Interviewer: What is the target, and where does the binder sit?

Designer: It is a META domain-containing protein from Mangrovibacterium. A 75-residue minibinder is modelled against its hydrophobic N-terminal stretch and a patch of strands and loops. Every structure and change in binding here is predicted, not measured.

Interviewer: The target sequence is: MKNRITKRFKLIIFLVAMLVSASCQKTEGPTEQIFQSWEVTGFVSIESITYAKSDDTPIILTLDAGNTYSLQLNTNSCGGDLLKISGLSIQFDRPTCTEACCDSPFAERVVELLPSVSMYKVEDNTLRLSITDWGFIECELVEN

The starting binder is: SRLEEIAREVLKQNGATVISADVNDRRAKLEAKLNPDITVTITVFEANGIYYGFIKIRRGDDVKQLFTEIEVEEQ

Backbone model:
């Protein structure tokens, strides 16, 4: 089996691409596609185990073009401002939520993590919200 | 560890000299220099058979960040 050459070639282009990006990094306005409703489906993180969503209640993140967001949990509703949003960056202000009992551990984790998000990527019907040195939150487009 | 090995290989192939490493069972975080003016930090972790990297490149006040899947030969 000859597999070591492939490993070396796939890693080589990494910093060249970043050097080019560093010289031409101009942030455009946000992708309009993100201003929709997204179901939070899970996490992928350094903590090795993703919190699998309990599959009963969809957790819905809605991003508004007015630079606000809402988050519908199992029982509670949350909202706040988007403090920063550009072509690659996003920052959520700390959500303000109603305080009824009870949301799932998954929903509570989403609330806890949201202010730590710093980057986003939309690909097809998927939104990924990245948290530096932790992982990312996976979301899927809610179709109406 | 495999995570540290991947991080070191990425840095080595790009000419960066490692100056510190903080490694545990869950991720490898390494700091390196490309030259006196440019510092690179990489954090490598694995989930579901896929390797991921957080990369930060700093030159003075300029900071760029990237989150990406790292393509490593795998069976």
């Amino acid at each position: 089996m000859k597999n070591r050459i492939t490993k070396r070639f796939k890693l080589i282009i990494f910093l060249v691409a970043m050097l080019v990006s560093a010289s031409c990094q101009k942030t455009e306005g946000p992708t309009e596609q993100i201003f929709q409703s997204w179901e939070v489906t899970g996490f992928v993180s350094i903590e090795s185990i993703t919190y699998a969503k309990s599959d009963d209640t969809p957790i819905i993140l809605t991003l508004d073009a007015g630079n606000t967001y809402s988050l519908q949990l199992n029982t509670n509703s949350c909202g706040g401002d988007l403090l920063k949003i550009s072509g690659l960056s996003i920052q959520f202000d700390r959500p303000t939520c109603t305080e009824a009992c009870c949301d799932s551990p998954f929903a509570e984790r989403v609330v806890e993590l949201l202010p730590s998000v710093s980057m986003y990527k939309v690909e097809d019907n998927t939104l990924r919200l990245s948290i530096t040195d932790w992982g990312f939150i996976e979301c899927e487009l809610v179709e109406n | 560890s495999r995570l540290e090995e991947i991080a070191r290989e990425v840095l080595k192939q790009n000419g960066a000299t490692v100056i510190s490493a903080d490694v545990n069972d869950r991720r490898a975080k390494l700091e390196a220099k490309l030259n006196p003016d440019i510092t690179v930090t990489i954090t490598v972790f694995e989930a579901n058979g896929i390797y991921y990297g957080f990369i930060k490149i700093r030159r003075g006040d300029d900071v760029k960040q990237l989150f990406t899947e790292i393509e490593v030969e795998e069976q």

How does the binder substitution Phe54→Leu compare with the template, meaning the best design so far?

Designer: Phe54, on strand 4, lies against target residues Ile131 through Gly135. The mutant probably underperforms by far. No reliable complex emerges, suggesting that leucine cannot replace the broad ring.

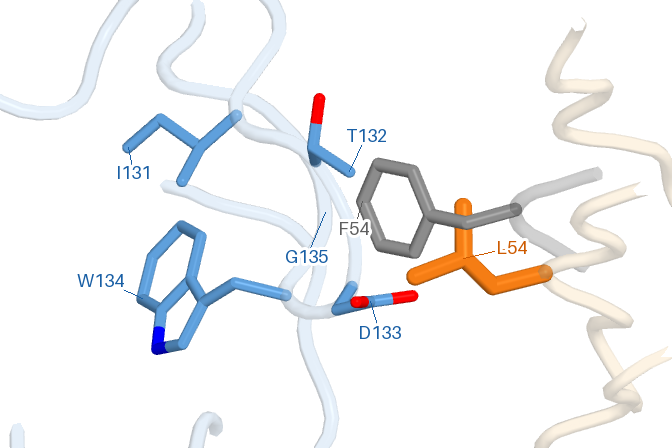
Phe54→Leu near target Ile131 through Gly135, with the old side chain gray, the new orange and target residues blue. Here and below, any dashes link polar atoms that lie close in one sampled model; the discussion ignores those that don't recur across predictions.

Interviewer: Should I prioritize Ile57→Val?

Designer: Ile57, also on strand 4, touches target Leu15 and Met18. Yes, predicted binding rises, and this becomes the template. Valine keeps Met18, while binder Phe54 gains target Met119. The smaller side chain may let the surfaces settle together.

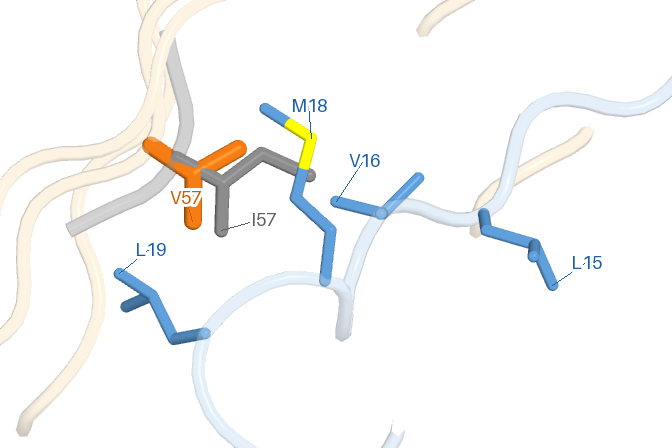
Ile57→Val near target Leu15, Met18 and Leu19.

Interviewer: Does Arg26→Trp/Glu71→Val help or hurt?

Designer: Both sit in loops, Arg26 against target Ile46 and Glu71 without a steady partner. The pair is predicted to hurt badly. Docking becomes uncertain, and neither substitution can be blamed separately.

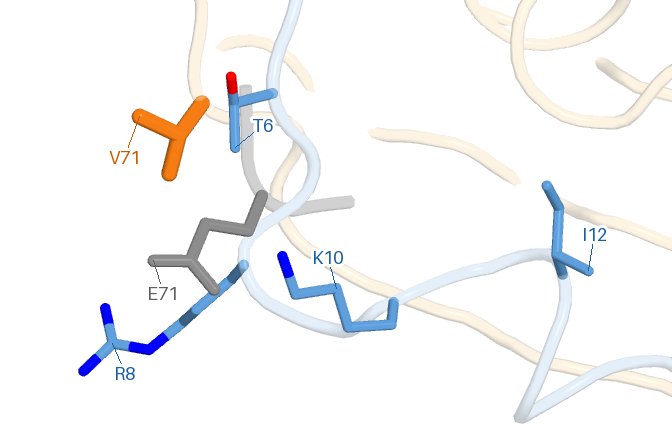
Glu71→Val near target Arg8, Lys10 and Ile12.

Interviewer: How does Phe45→Trp compare?

Designer: Phe45, on strand 3, rests on target Ser45 and Ile46. The mutant probably falls far below the template. It finds no convincing placement, perhaps because the larger ring lacks a good fit in this binder.

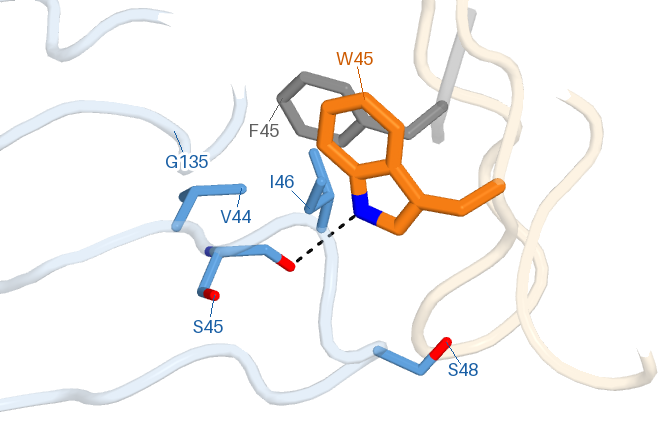
Phe45→Trp near target Val44, Ser45 and Ile46.

Interviewer: Is Thr43→Arg worth making?

Designer: Thr43, on strand 3, hydrogen-bonds to target Asp133. No, expected binding falls sharply, with no dependable docking. Although arginine could pair with aspartate, it may be too long here.

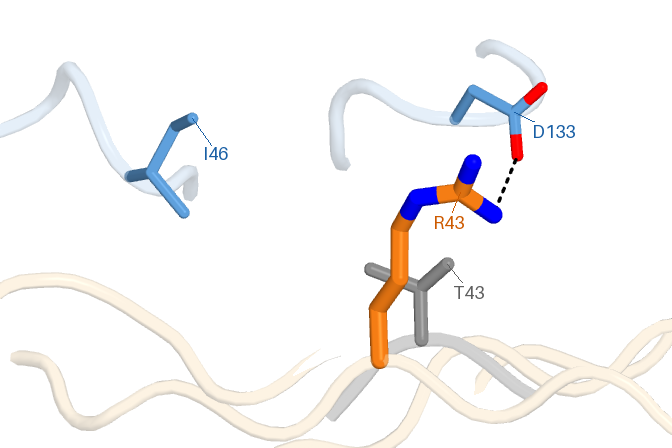
Thr43→Arg near target Ile46 and Asp133.

Interviewer: Does Leu66→Phe help or hurt?

Designer: Leu66, on strand 5, meets target Phe14 and Met18. The substitution hurts predicted binding. The ring only grazes target Leu15 and Met119, and binder Phe54 loses Met119. Leucine's shape likely suits this hydrophobic surface better.

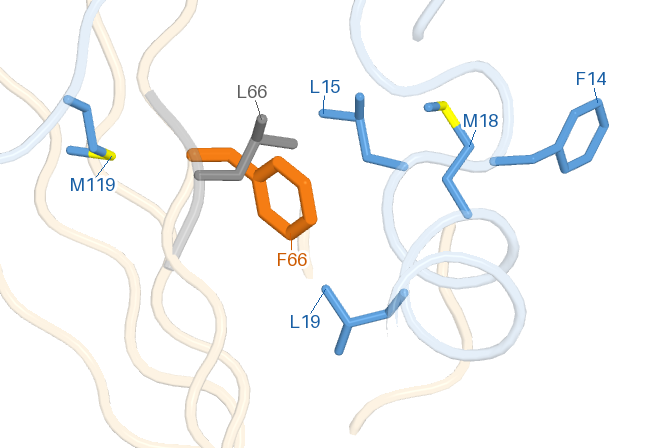
Leu66→Phe near target Phe14, Leu15, Met18 and Met119.

Interviewer: How would you rate Phe67→Tyr?

Designer: Phe67, on strand 5, contacts target Met119, Ser130 and Phe136. The mutant probably does far worse than the template. Tyrosine trades Met119 for Gly135, and contacts appear elsewhere, including a salt bridge from binder Glu5 to target Lys7. Burying the hydroxyl may cost more than these repay.

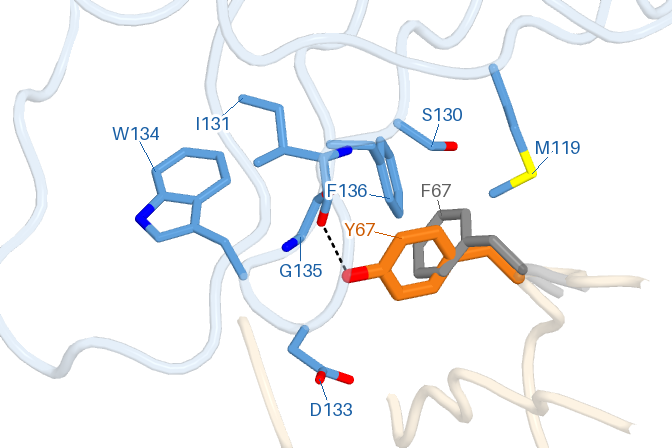
Phe67→Tyr near target Met119, Ser130, Gly135 and Phe136.

Interviewer: Should Glu46→Asp be a priority?

Designer: Binder Glu46, on strand 3, has no steady target partner. No, computed binding drops steeply, and the binder's placement becomes uncertain. The contacts don't explain this, though aspartate generally suits strands less well.

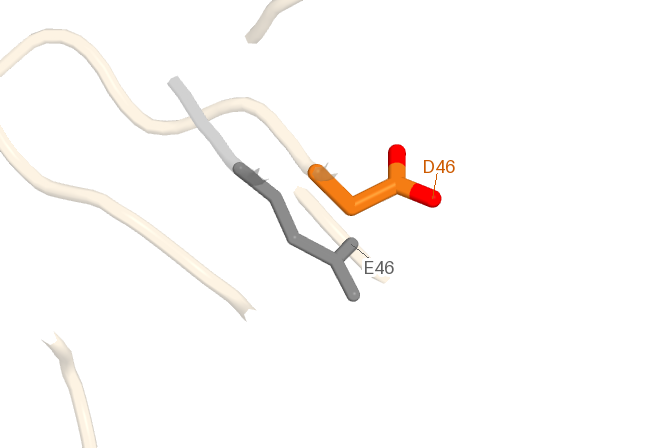
Glu46→Asp, with no target residue close enough to draw.

Interviewer: Does Asn48→Arg help or hurt?

Designer: Asn48 sits in a loop, with no lasting hold on the target. The substitution is predicted to help, and joins Val57 in the template. Arginine forms a salt bridge with target Glu138, which likely outweighs binder Phe54 losing target Trp134.

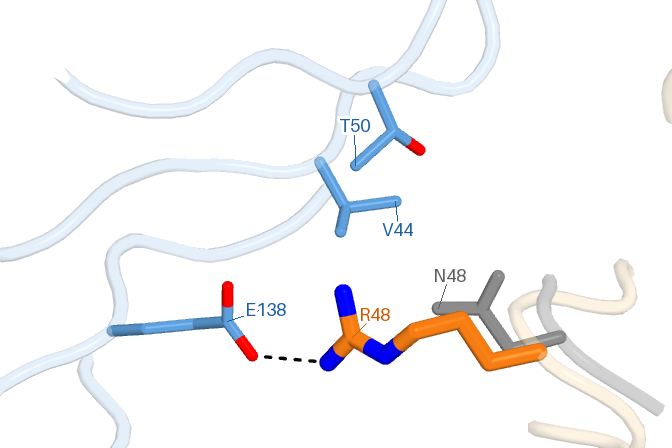
Asn48→Arg near target Val44, Thr50 and Glu138.

Interviewer: How does Phe45→Trp fare on this template?

Designer: Phe45 now touches target Ile46 and Phe136. The mutant probably underperforms by a wide margin. There is again no reliable complex, so Arg48 seems insufficient to accommodate tryptophan.

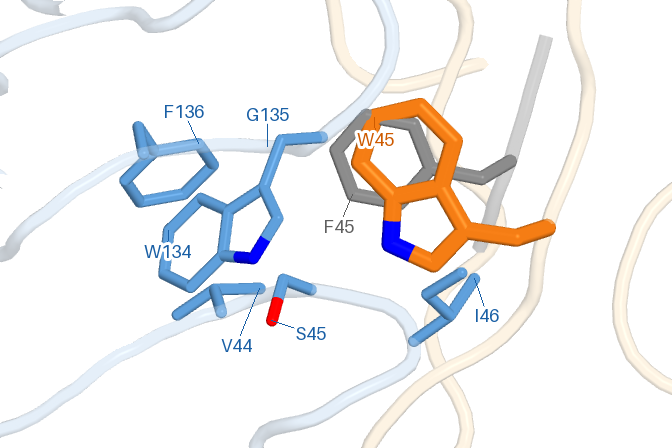
Phe45→Trp near target Ile46, Gly135 and Phe136.

Interviewer: Should I prioritize Asp37→Glu/Phe45→Trp?

Designer: Asp37 is a loop residue without a regular target contact, and Phe45 meets target Ile46 and Phe136. No, predicted binding falls. Tryptophan does dock, adding target Val44, Ser45 and Gly135, and binder Ile70 gains target Leu11. Glu37 has no steady partner, so why it softens the loss is unclear.

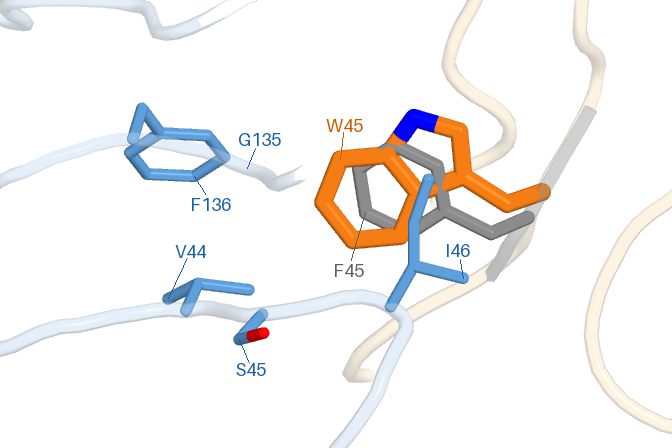
Phe45→Trp near target Val44, Ser45, Ile46, Gly135 and Phe136.

Interviewer: Does Lys29→Phe help or hurt?

Designer: Lys29, on strand 2, makes a salt bridge with target Asp133. The change hurts modelled binding. Phenylalanine finds no stable contact, so the lost charge pair is the likely cause.

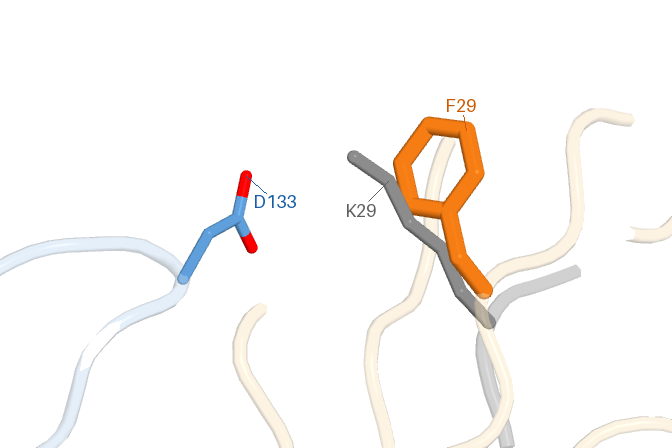
Lys29→Phe near target Asp133.

Interviewer: How does Gln65→Tyr compare?

Designer: Gln65, on strand 5, touches target Met119 and hydrogen-bonds to target Thr132. The mutant probably trails the template badly. No trustworthy arrangement appears, perhaps because the rigid ring cannot reproduce the amide's bond.

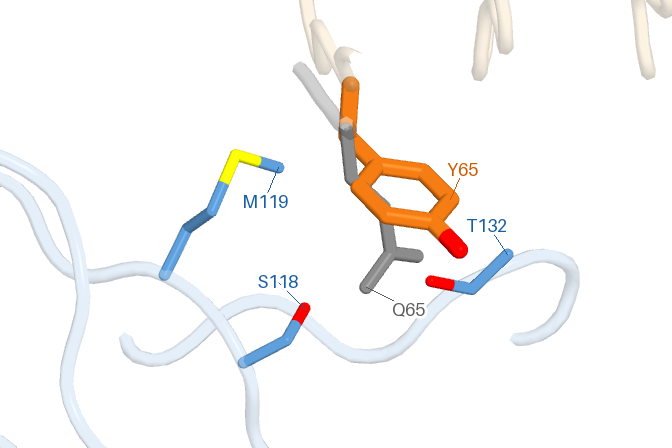
Gln65→Tyr near target Ser118, Met119 and Thr132.

Interviewer: Is Phe45→Trp/Gly53→Ala worth making?

Designer: Phe45 lies against target Ile46 and Phe136, while Gly53, on strand 4, has no steady target contact. Yes, predicted binding rises, and both enter the template. Tryptophan covers target Val44, Ser45, Ile46, Gly135 and Phe136, though binder Phe54 loses target Met119.

Tryptophan alone fares far worse on the same template, so Ala53 matters despite having no target partner. It may stiffen the sheet supporting the ring, since glycine is very flexible. Whether alanine would help alone is unknown.

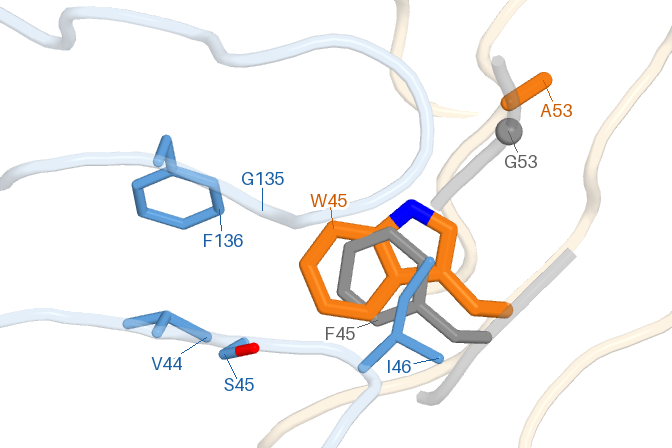
Phe45→Trp/Gly53→Ala near target Val44, Ile46 and Phe136.

Interviewer: Does Glu74→Met help or hurt?

Designer: Glu74, in the binder's tail, just brushes target Lys7. The substitution is predicted to hurt greatly. Methionine has no steady partner, and the binder shifts, its Glu9 and Gln13 leaving target Leu11 while contacts form with target Phe9, Leu19 and Val20. Losing a negative charge near the target's basic N-terminus may matter, but so faint a contact hardly explains the drop.

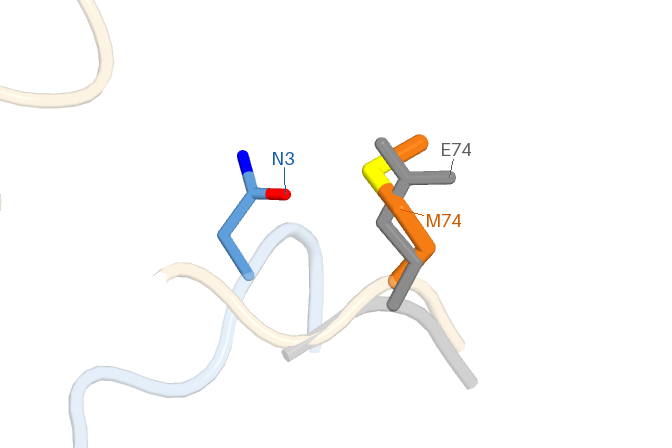
Glu74→Met near target Asn3, with the old binder laid onto the new pose.

Interviewer: How would you rate Gln65→Pro?

Designer: Gln65 still meets target Met119 and bonds to Thr132. The mutant probably underperforms the template by far. Proline keeps Met119 but loses the hydrogen bond. The binder shifts, its Glu9 and Gln13 losing target Leu11 and its Phe67 losing Met119. Proline likely distorts the strand too.

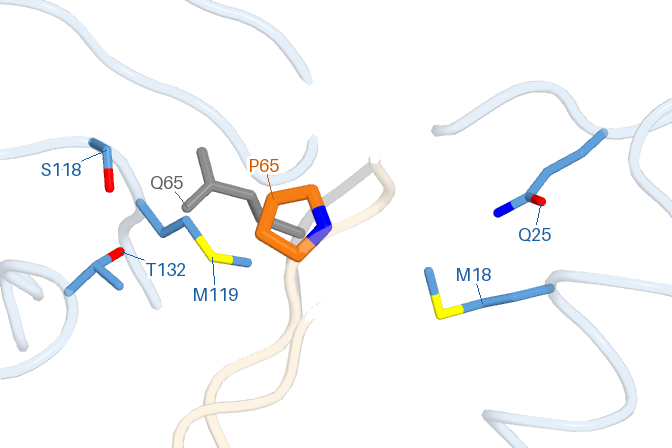
Gln65→Pro near target Met18, Met119 and Thr132.

Interviewer: Which design comes out best overall?

Designer: The one carrying Phe45→Trp/Asn48→Arg/Gly53→Ala/Ile57→Val, predicted to bind far better than the start. Its sequence is: SRLEEIAREVLKQNGATVISADVNDRRAKLEAKLNPDITVTITVWEARGIYYAFIKVRRGDDVKQLFTEIEVEEQ

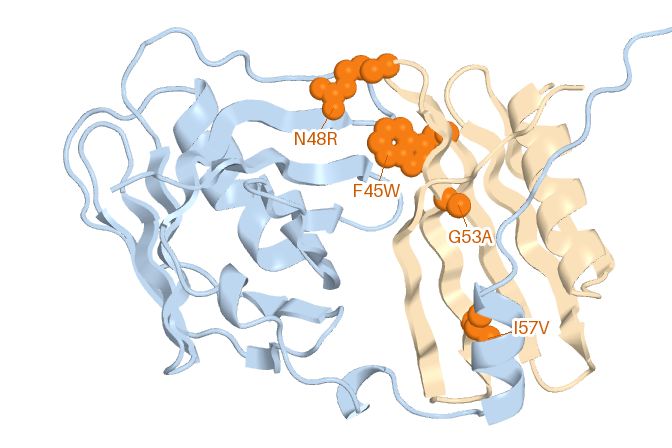
The final complex, with the target pale blue, the binder pale orange and side chains that differ from the start as orange spheres.

Interviewer: What does this target want from a binder?

Designer: The predictions favor an aromatic centre, with binder Phe54 on the target's Ile131 to Gly135 segment, Phe67 against target Met119 and Phe136, and Trp45 over target Ile46 and Phe136, provided Ala53 accompanies it. Against the target's hydrophobic helix, they prefer modest aliphatic side chains, Val57 and Leu66.

Around that centre they favor matched polar partners: binder Lys29 and Thr43 for target Asp133, Gln65 for target Thr132, and Arg48 for target Glu138. They disfavor shrinking Phe54, adding a hydroxyl to Phe67, enlarging Leu66, or replacing Lys29, Thr43 or Gln65 with bulky or strand-breaking residues. They also favor keeping binder Glu46 and Glu74, since a residue with little target contact is not necessarily free to change.